The target was the universal stress protein UspA-like protein from Halobacteria.

Target sequence: MYQGILVPTDGSELMDEVIERAVDLAGKYDASVHALYVANMGTIGTLDVDDRERIESRLEARGERAVEAVNDAAEGAGLETTTATRRGTPHQRITEYVEDHDDVDLVVMGTHGRTGLSHVLLGSVAENVLRHTTVPVLLVRVTE

Starting minibinder sequence: MKKFSLNFDSDLGKGGEGELVSFIEDEDSNRLVFIFRLSENRYVIFNIDKDSGEVEPYAVLVLPDAILVQKIEIPKEELAEIIKEVKEVIQ

Predicted starting complex, target first:
Amino acid sequence: MYQGILVPTDGSELMDEVIERAVDLAGKYDASVHALYVANMGTIGTLDVDDRERIESRLEARGERAVEAVNDAAEGAGLETTTATRRGTPHQRITEYVEDHDDVDLVVMGTHGRTGLSHVLLGSVAENVLRHTTVPVLLVRVTE
Amino acid sequence: MKKFSLNFDSDLGKGGEGELVSFIEDEDSNRLVFIFRLSENRYVIFNIDKDSGEVEPYAVLVLPDAILVQKIEIPKEELAEIIKEVKEVIQ
């Protein structure tokens, strides 16, 4: 059923459960896995130049590790993988990625499993992705 | 118990008759959320912007450790009628 599964990652340890579920699902359909890290630069622009460059370098390194984690899990399962990093507003870059990649027909993201359906409007990133895309989004419950 | 005809098609299944099981008014975002149950694990959610009146409906499938959500389309005339009927029920 699914051809390509997008896994937006923030590089946090909470992503482990999301990655595991996404790779398991991708393996079931022999789907490709797309790993995407979005470096949110919105608050950095007010810093002086030296501080910005230092922070940008750390964000780039975090992004490389984040997408590598997804890529390694997918490759370990024998799946085709693609990695990408972008700068900007996470939900905008995620929806742009889906629009730019015709094979992507599912997005897998994490959510805190704290409440019922009234809280499907989970937070700014997942809610905004849902509002701006027609592909389904799988929200995987993560525990802290 | 009032049933509502929710006419749509999605990757998560087709629409049908649903019951209003919850509604939430979120003051921070100025939104109104209606939740309809289609079956044991299938729901429809209307996310309504109270300023513009814009309605965004979503199909939901509940799984043991996840939920699958997809934006759906319901004809605007049908959405308006459903919202009117819901408001009559919740007063």
């Amino acid at each position: 059923m699914y051809q390509g599964i997008l896994v937006p990652t923030d590089g946090s340890e909470l992503m482990d459960e999301v990655i595991e579920r996404a790779v398991d699902l991708a393996g079931k359909y022999d789907a490709s896995v797309h790993a995407l890290y979005v470096a949110n630069m919105g608050t950095i622009g007010t810093l002086d130049v030296d501080d910005r460059e230092r922070i940008e370098s750390r964000l780039e390194a975090r992004g490389e590790r984040a997408v590598e984690a997804v890529n390694d899990a997918a490759e370990g399962a024998g799946l085709e993988t693609t990695t990408a990093t972008r700068r900007g507003t996470p939900h905008q870059r995620i929806t742009e990625y889906v629009e730019d990649h015709d094979d992507v027909d599912l997005v897998v993201m994490g959510t805190h499993g704290r409440t019922g359906l009234s809280h499907v409007l989970l937070g700014s990133v997942a809610e905004n992705v849902l509002r701006h895309t027609t592909v389904p989004v799988l929200l995987v419950r993560v525990t802290e | 118990m009032k049933k509502f005809s929710l006419n749509f098609d999605s990757d998560l299944g087709k629409g049908g008759e649903g019951e209003l099981v919850s509604f939430i008014e979120d003051e921070d975002s100025n939104r109104l959320v209606f939740i309809f149950r289609l079956s044991e694990n299938r729901y429809v959610i209307f996310n309504i912007d109270k300023d513009s009146g814009e309605v965004e409906p979503y199909a939901v499938l509940v799984l043991p450790d996840a939920i699958l959500v997809q934006k759906i389309e319901i004809p605007k005339e049908e959405l308006a009628e459903i919202i009117k009927e819901v408001k009559e029920v919740i007063q």

Every structure and binding change I describe was predicted by computation, not observed in an experiment.

## Trial 1: R31K+A66F

R31K+A66F was expected to weaken binding greatly relative to the starting design, which remained the current lead. Binder R31 had sat near the like-charged target R131, and binder A66, on strand 6, had rested against target L138. The variant could not be placed reliably on the target. Phenylalanine may have been too bulky there, but I could not separate its effect from the lysine's.

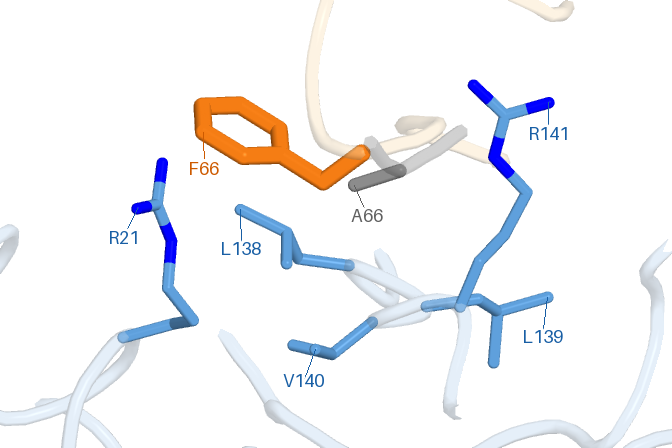
Binder A66F, with the old side chain in gray, the new one in orange, and target R21, L138 and V140 among the residues in blue. Dashes in these pictures mark polar contacts in a single prediction; the text goes by what most predictions agree on, which may be fewer bonds.

## Trial 2: R31A+D65E

For R31A+D65E, the computed result was a large loss of binding relative to the current lead. Binder D65, in the loop before strand 6, had formed a backbone hydrogen bond with target R141. Glutamate kept the negative charge, and alanine removed a possible repulsion from target R131, so both looked harmless. No dependable complex emerged, and the old contacts did not explain why.

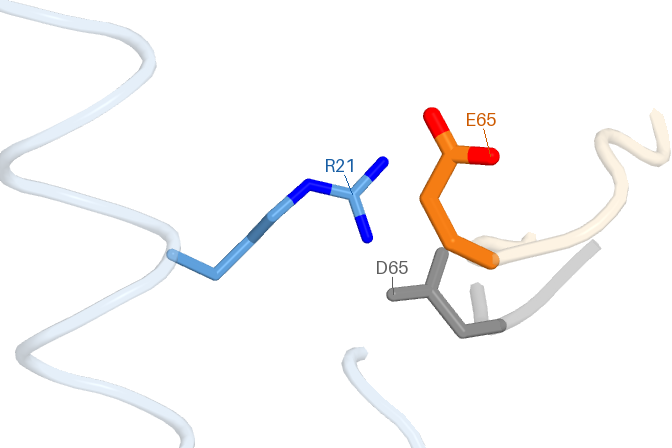
Binder D65E, laid onto the earlier design's pose, with target R21.

## Trial 3: I45L+I67L

Of the current lead and I45L+I67L, the better predicted binder was the variant, which became the current lead. Binder I45 had touched target L117, and leucine reached target L121 as well. Binder L67 kept the backbone hydrogen bond to target L139 and added packing against L117. Leucine branches farther from the backbone than isoleucine, which perhaps suited this hydrophobic patch. Elsewhere, binder N47 gained hydrogen bonds to target E127 and the L121 backbone.

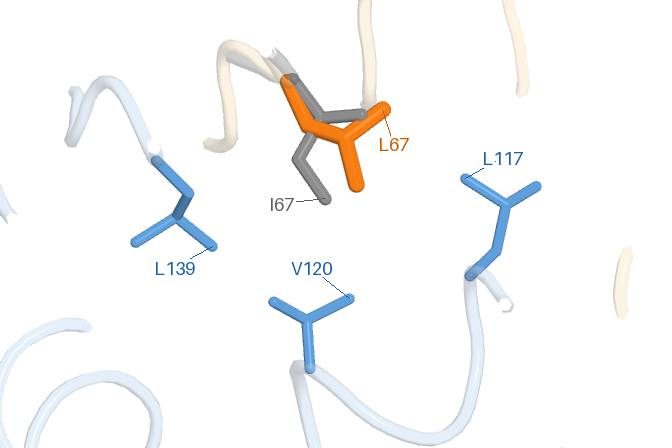
Binder I67L with target L117, V120 and L139.

## Trial 4: I24R+Y43H

Bottom line on I24R+Y43H: predicted binding improved, and both replacements were carried forward. Binder I24 had simply leaned on target S118, whereas arginine also hydrogen-bonded to its backbone. Binder H43 lay against target L117, as tyrosine had. I suspected the arginine, whose long stem can pack while its tip donates hydrogen bonds, but neither replacement was tested alone.

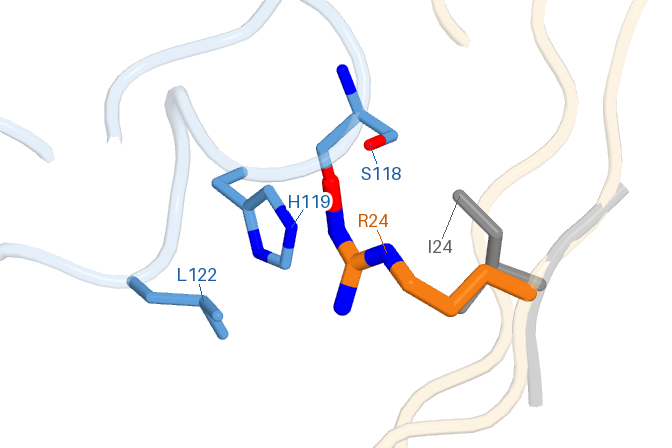
Binder I24R with target S118, H119 and L122.

## Trial 5: S29K+V33I

The way I read the prediction, S29K+V33I was a non-event for binding, and the current lead stayed. Binder S29 had no lasting partner on the target, and neither did valine or isoleucine at position 33. The new lysine formed a salt bridge with target E127, but binder R31 lost its own bridge to that glutamate. One charge pair had apparently just displaced another.

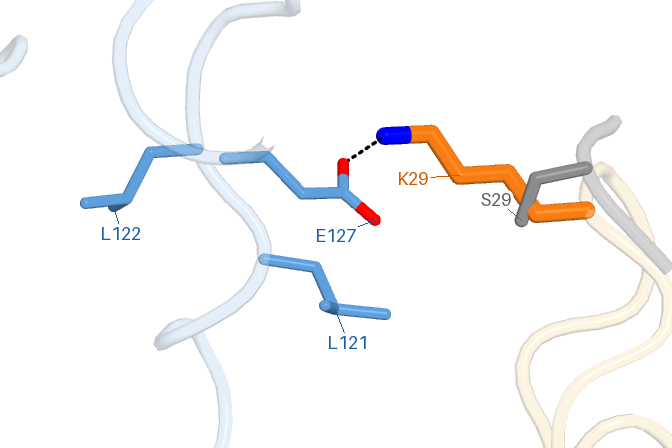
Binder S29K with target L121, L122 and E127.

## Trial 6: L45S+L67G

L45S+L67G was expected to weaken binding severely, and it was dropped. In the current lead, binder L45 covered target L121, and binder L67 covered target L117 and V120. The variant had no trustworthy placement to inspect. Serine and glycine probably stripped away too much hydrophobic surface, and flexible glycine may also have loosened the binder strand that paired with the target.

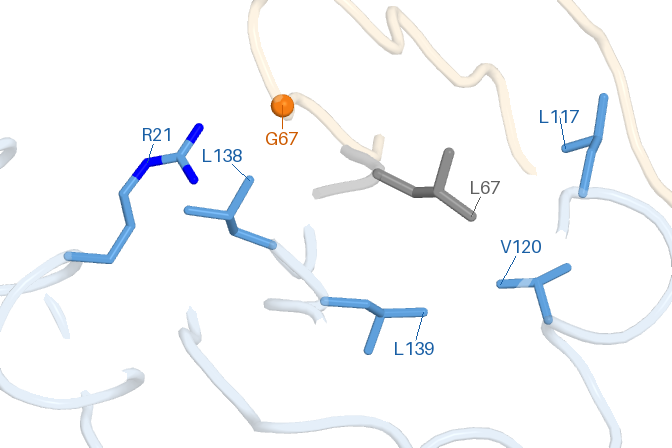
Binder L67G, laid onto the earlier design's pose, with target L117, V120 and L139.

## Trial 7: I35Y+H43Y+E56Q+A66W

When binding was modelled for I35Y+H43Y+E56Q+A66W, the result fell far below the current lead. Binder W66 spread from target L138 to R21, L139 and V140, and the whole binder shifted. Its position 35 left target L117 and S118 for L121, L122 and E127, while position 43 moved from target L117 to V120. Binder Q56 lost the salt bridge to target R131, and binder R24 left target S118. The larger rings seemed to gain contacts at the expense of the original fit.

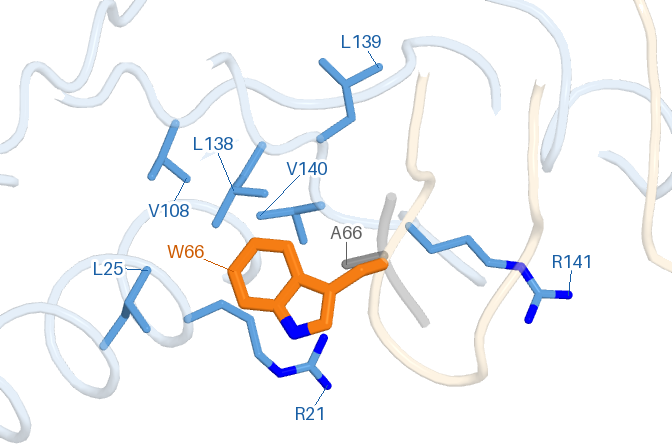
Binder A66W with target R21, L138, L139 and V140.

## Trial 8: Y58F+P64N+A66L+K71S

Between Y58F+P64N+A66L+K71S and the current lead, the better predicted binder was the current lead, by far. Binder Y58 had contacted target L121 and L130, the binder's P64 backbone had hydrogen-bonded to target R21, and binder K71 to the backbone of target R131. The variant's position was too uncertain to assign blame. Crowding target L138 with leucine, relaxing the proline loop and losing the lysine's reach were all plausible costs.

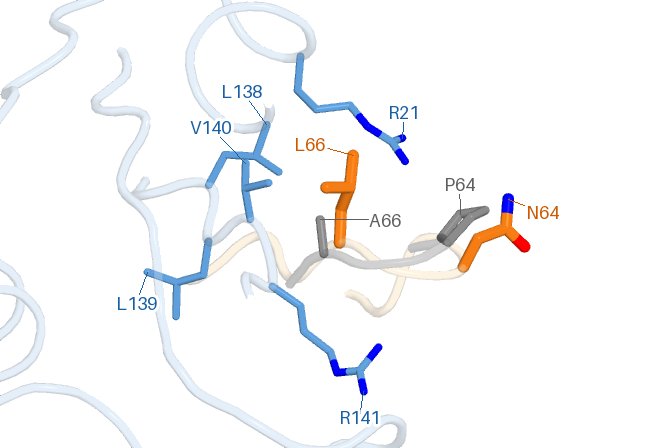
Binder A66L+P64N with target R21, L138, V140 and R141.

## Trial 9: D11S+L20P+R24A+L67I

The bottom line on D11S+L20P+R24A+L67I was poorer predicted binding, so the current lead held. Binder S11 only grazed target P136, where aspartate had packed, and binder A24 gave up the hydrogen bond and most contact with target S118. Binder I67 retained target L117 and its backbone pairing but lost V120. Binder position 20 stayed off the interface, although proline could have disturbed its strand. Several small losses may have added up.

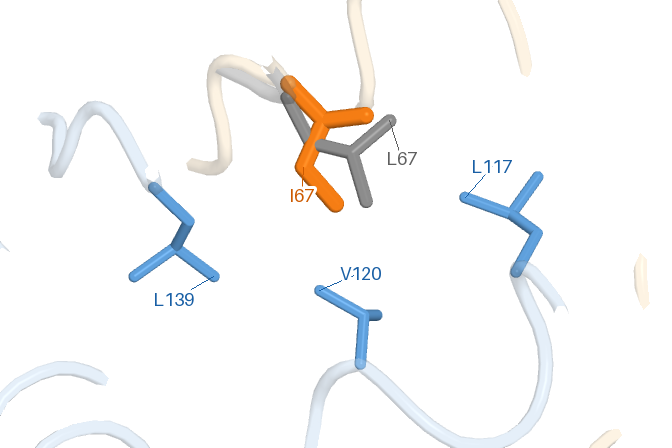
Binder L67I with target L117, V120 and L139.

## Trial 10: R24A+Y58W+L63R+L67A

As I saw it, R24A+Y58W+L63R+L67A was a large loss for predicted binding, and nothing was kept. Binder A67 preserved the backbone bond to target L139 but could not reach L117 or V120, and binder A24 let go of target S118. Binder W58 traded target L121 for E127 while keeping L130, and binder R63 merely brushed target R21. I inferred that backbone pairing could not compensate for uncovering the hydrophobic patch.

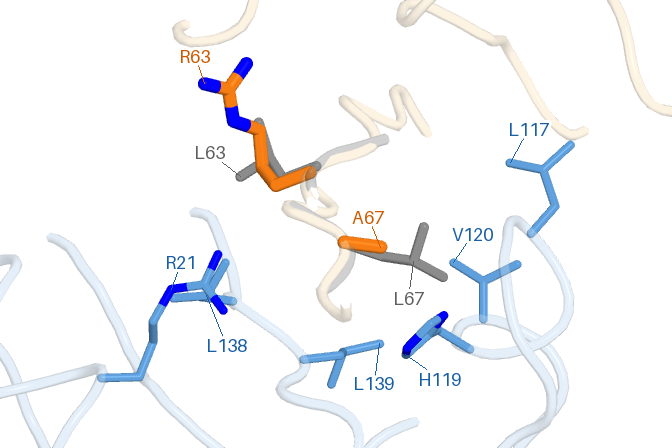
Binder L67A+L63R with target R21, L117, V120 and L139.

## Trial 11: A66V+L67D

A66V+L67D was expected to weaken binding sharply, leaving the current lead in place. Binder V66 extended from target L138 to R21 and V140, and binder D67 kept its backbone bond while gaining a salt bridge with target R141. However, the leucine's packing on target L117 and V120 vanished. A charge is costly to pull out of water beside nonpolar groups, and the bridge probably did not repay that cost.

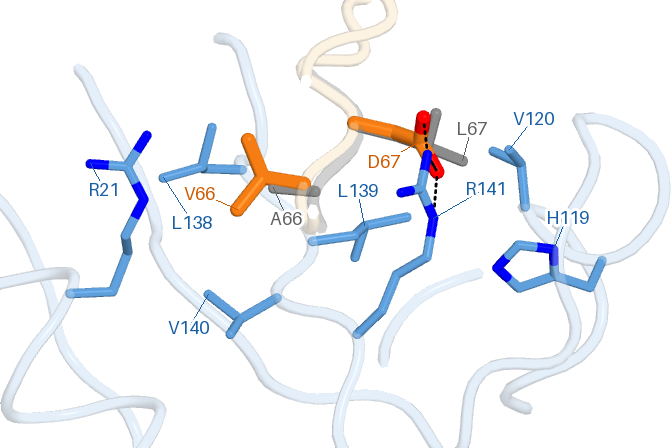
Binder L67D+A66V with target V120, L138, V140 and R141.

## Trial 12: N47Y+A66P+L68M+Q70S

Binding was next computed for N47Y+A66P+L68M+Q70S, and the result was a large loss against the current lead. Binder N47 had hydrogen-bonded to target E127, binder L68 had lain across target P136 and L138, and binder Q70 had bonded to the backbone of target T134. No convincing arrangement was found for the variant. Proline fits poorly in most strands, making it one suspect among these replacements.

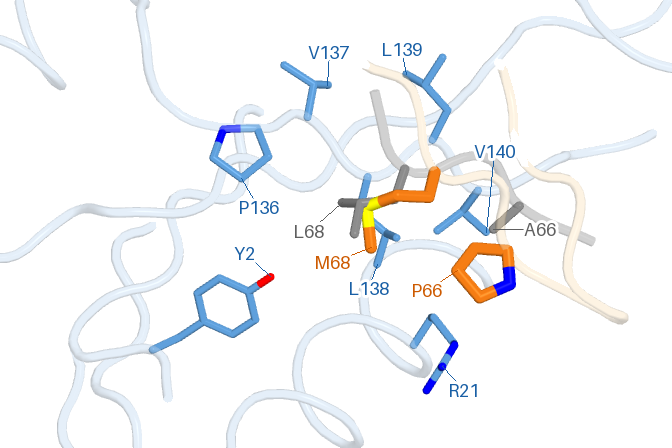
Binder A66P+L68M with target P136, V137, L138 and L139.

## Trial 13: L12E+I35S+E56K+L63S

Of the two, L12E+I35S+E56K+L63S and the current lead, the current lead was predicted to bind far better. Binder position 12 lost target P136, position 35 lost target L117 and S118, and position 63 remained peripheral. Binder K56 put a positive charge beside target R131 where a salt bridge had been. New bridges from binder E54 to target R131 and binder D65 to target R21 apparently could not offset the repulsion and lost packing.

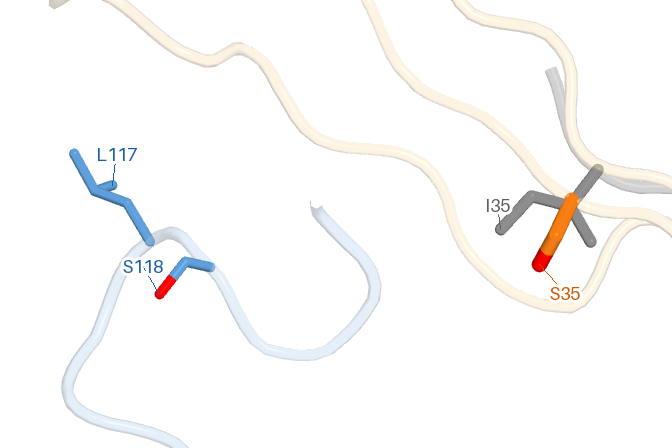
Binder I35S with target L117 and S118.

## Trial 14: R31E+H43Y

Bottom line on R31E+H43Y: modelled binding was poorer, and the pair was set aside. Binder R31 had bridged to target E127 while sitting near target R131. Glutamate reversed this, attracting R131 and facing the like charge of E127, so the conflict only moved. Binder Y43 still touched target L117, while binder I35 lost target S118. The contacts did not settle which replacement mattered more.

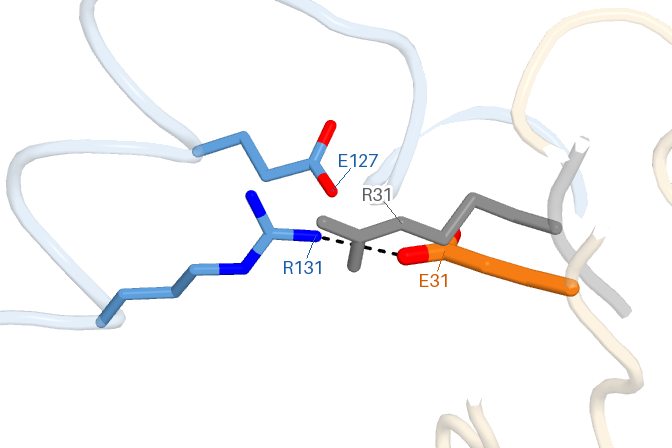
Binder R31E with target E127 and R131.

## Trial 15: S29Q+L32Y+V33I+E56I

The way I saw it, S29Q+L32Y+V33I+E56I was a gain for predicted binding, and it became the current lead. Binder positions 29 and 33, previously unengaged, now closed around target L122, joined by binder R31. Binder I56 gave up the salt bridge but still rested on target R131, and binder Y32 stayed off the interface. Binder R24 also gained a hydrogen bond to target H119. Burying target L122 was a plausible explanation, although V33I had made no such contact alongside S29K, so context seemed to matter.

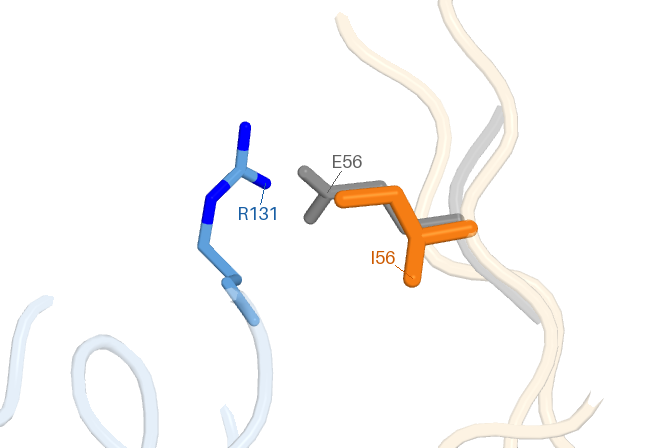
Binder E56I with target R131.

## Trial 16: L12Y+R24T+L63D+Q70M

L12Y+R24T+L63D+Q70M was expected to weaken binding greatly and was not adopted. Two marginal binder positions found partners: Y12 hydrogen-bonded to target Y2, and D63 bridged to target R21. But binder T24 lost target S118 and H119, and binder M70, though still against target P136, lost the hydrogen bond to the T134 backbone. Packing around target L122 also rearranged. The gains at the rim presumably counted for less than these losses.

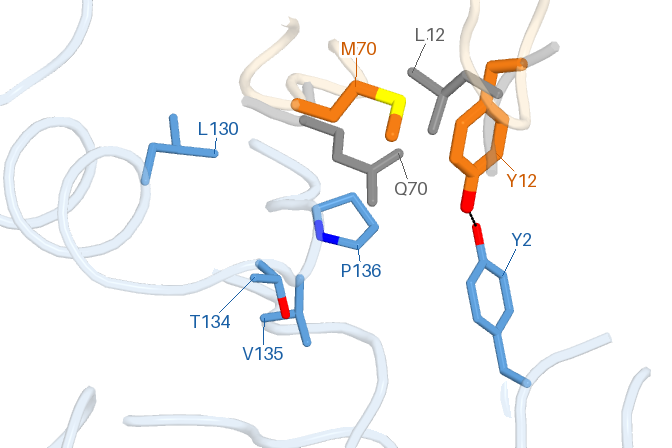
Binder Q70M+L12Y with target Y2, T134 and P136.

## Trial 17: L45F+V69I

For L45F+V69I, the computed result was a loss of binding relative to the current lead. Binder F45 reached beyond target L121 to L117 and V120. Binder I69 traded target L121 for L139, keeping L130 and the backbone bond to V137. Meanwhile, binder Q29 and R31 slipped off target L122, and binder R24 lost its hydrogen bond to target H119. Extra bulk in the middle may have pried those contacts apart.

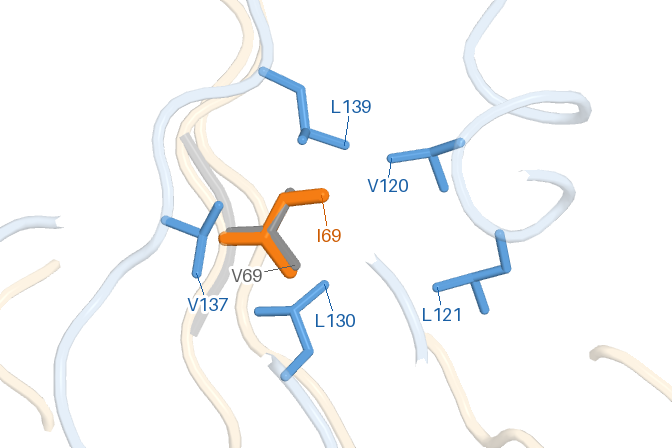
Binder V69I with target L121, L130, V137 and L139.

## The resulting design

The best design came from trial 15 and was predicted to bind far better than the start. It carried I24R+S29Q+L32Y+V33I+Y43H+I45L+E56I+I67L, and its interface was modelled with confidence.

Final sequence: MKKFSLNFDSDLGKGGEGELVSFREDEDQNRYIFIFRLSENRHVLFNIDKDSGEVIPYAVLVLPDALLVQKIEIPKEELAEIIKEVKEVIQ

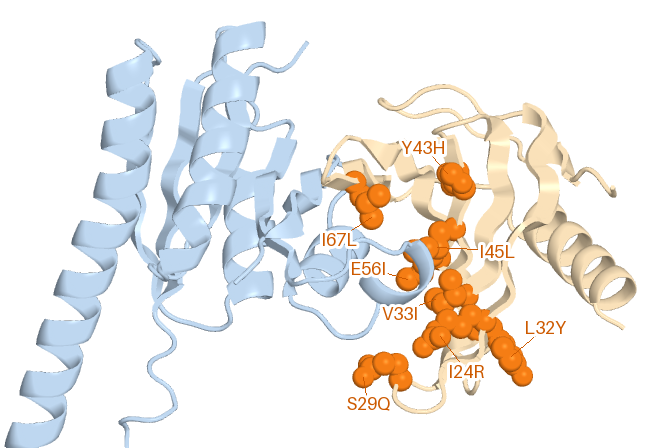
The final complex, with the target in pale blue, the binder in pale orange and the side chains that differ from the start as orange spheres.

## What this target wanted

The predictions favored a binder strand paired with the target's own, through backbone bonds from binder D65, L67 and V69 to target R141, L139 and V137. Alongside, binder A66 and L68 covered target L138, while the long polar side chains of binder Q70 and K71 reached the backbone of target T134 and R131.

They also favored close hydrophobic cover for target L117, V120, L121 and L130, supplied by binder leucines at 45 and 67 together with I35, Y58 and V69. Binder Q29, R31 and I33 extended that cover to target L122. Around it, the preferred polar residues were binder R24, reaching target S118 and H119, and binder R31 and N47, engaging target E127. At binder position 56, packing against target R131 without a salt bridge was acceptable.

The predictions went against variants with tiny or charged residues at binder 67, serine at 35 or 45, shorter side chains in place of R24, or a positive charge at 56. Every variant that replaced binder A66 or R31 also lost, as did those with aromatic rings at 35 or 45. Because replacements always came in groups, each of these preferences was an inference. Overall, the predictions favored preserving the snug hydrophobic fit and strand pairing over adding bulk or salt bridges at their expense.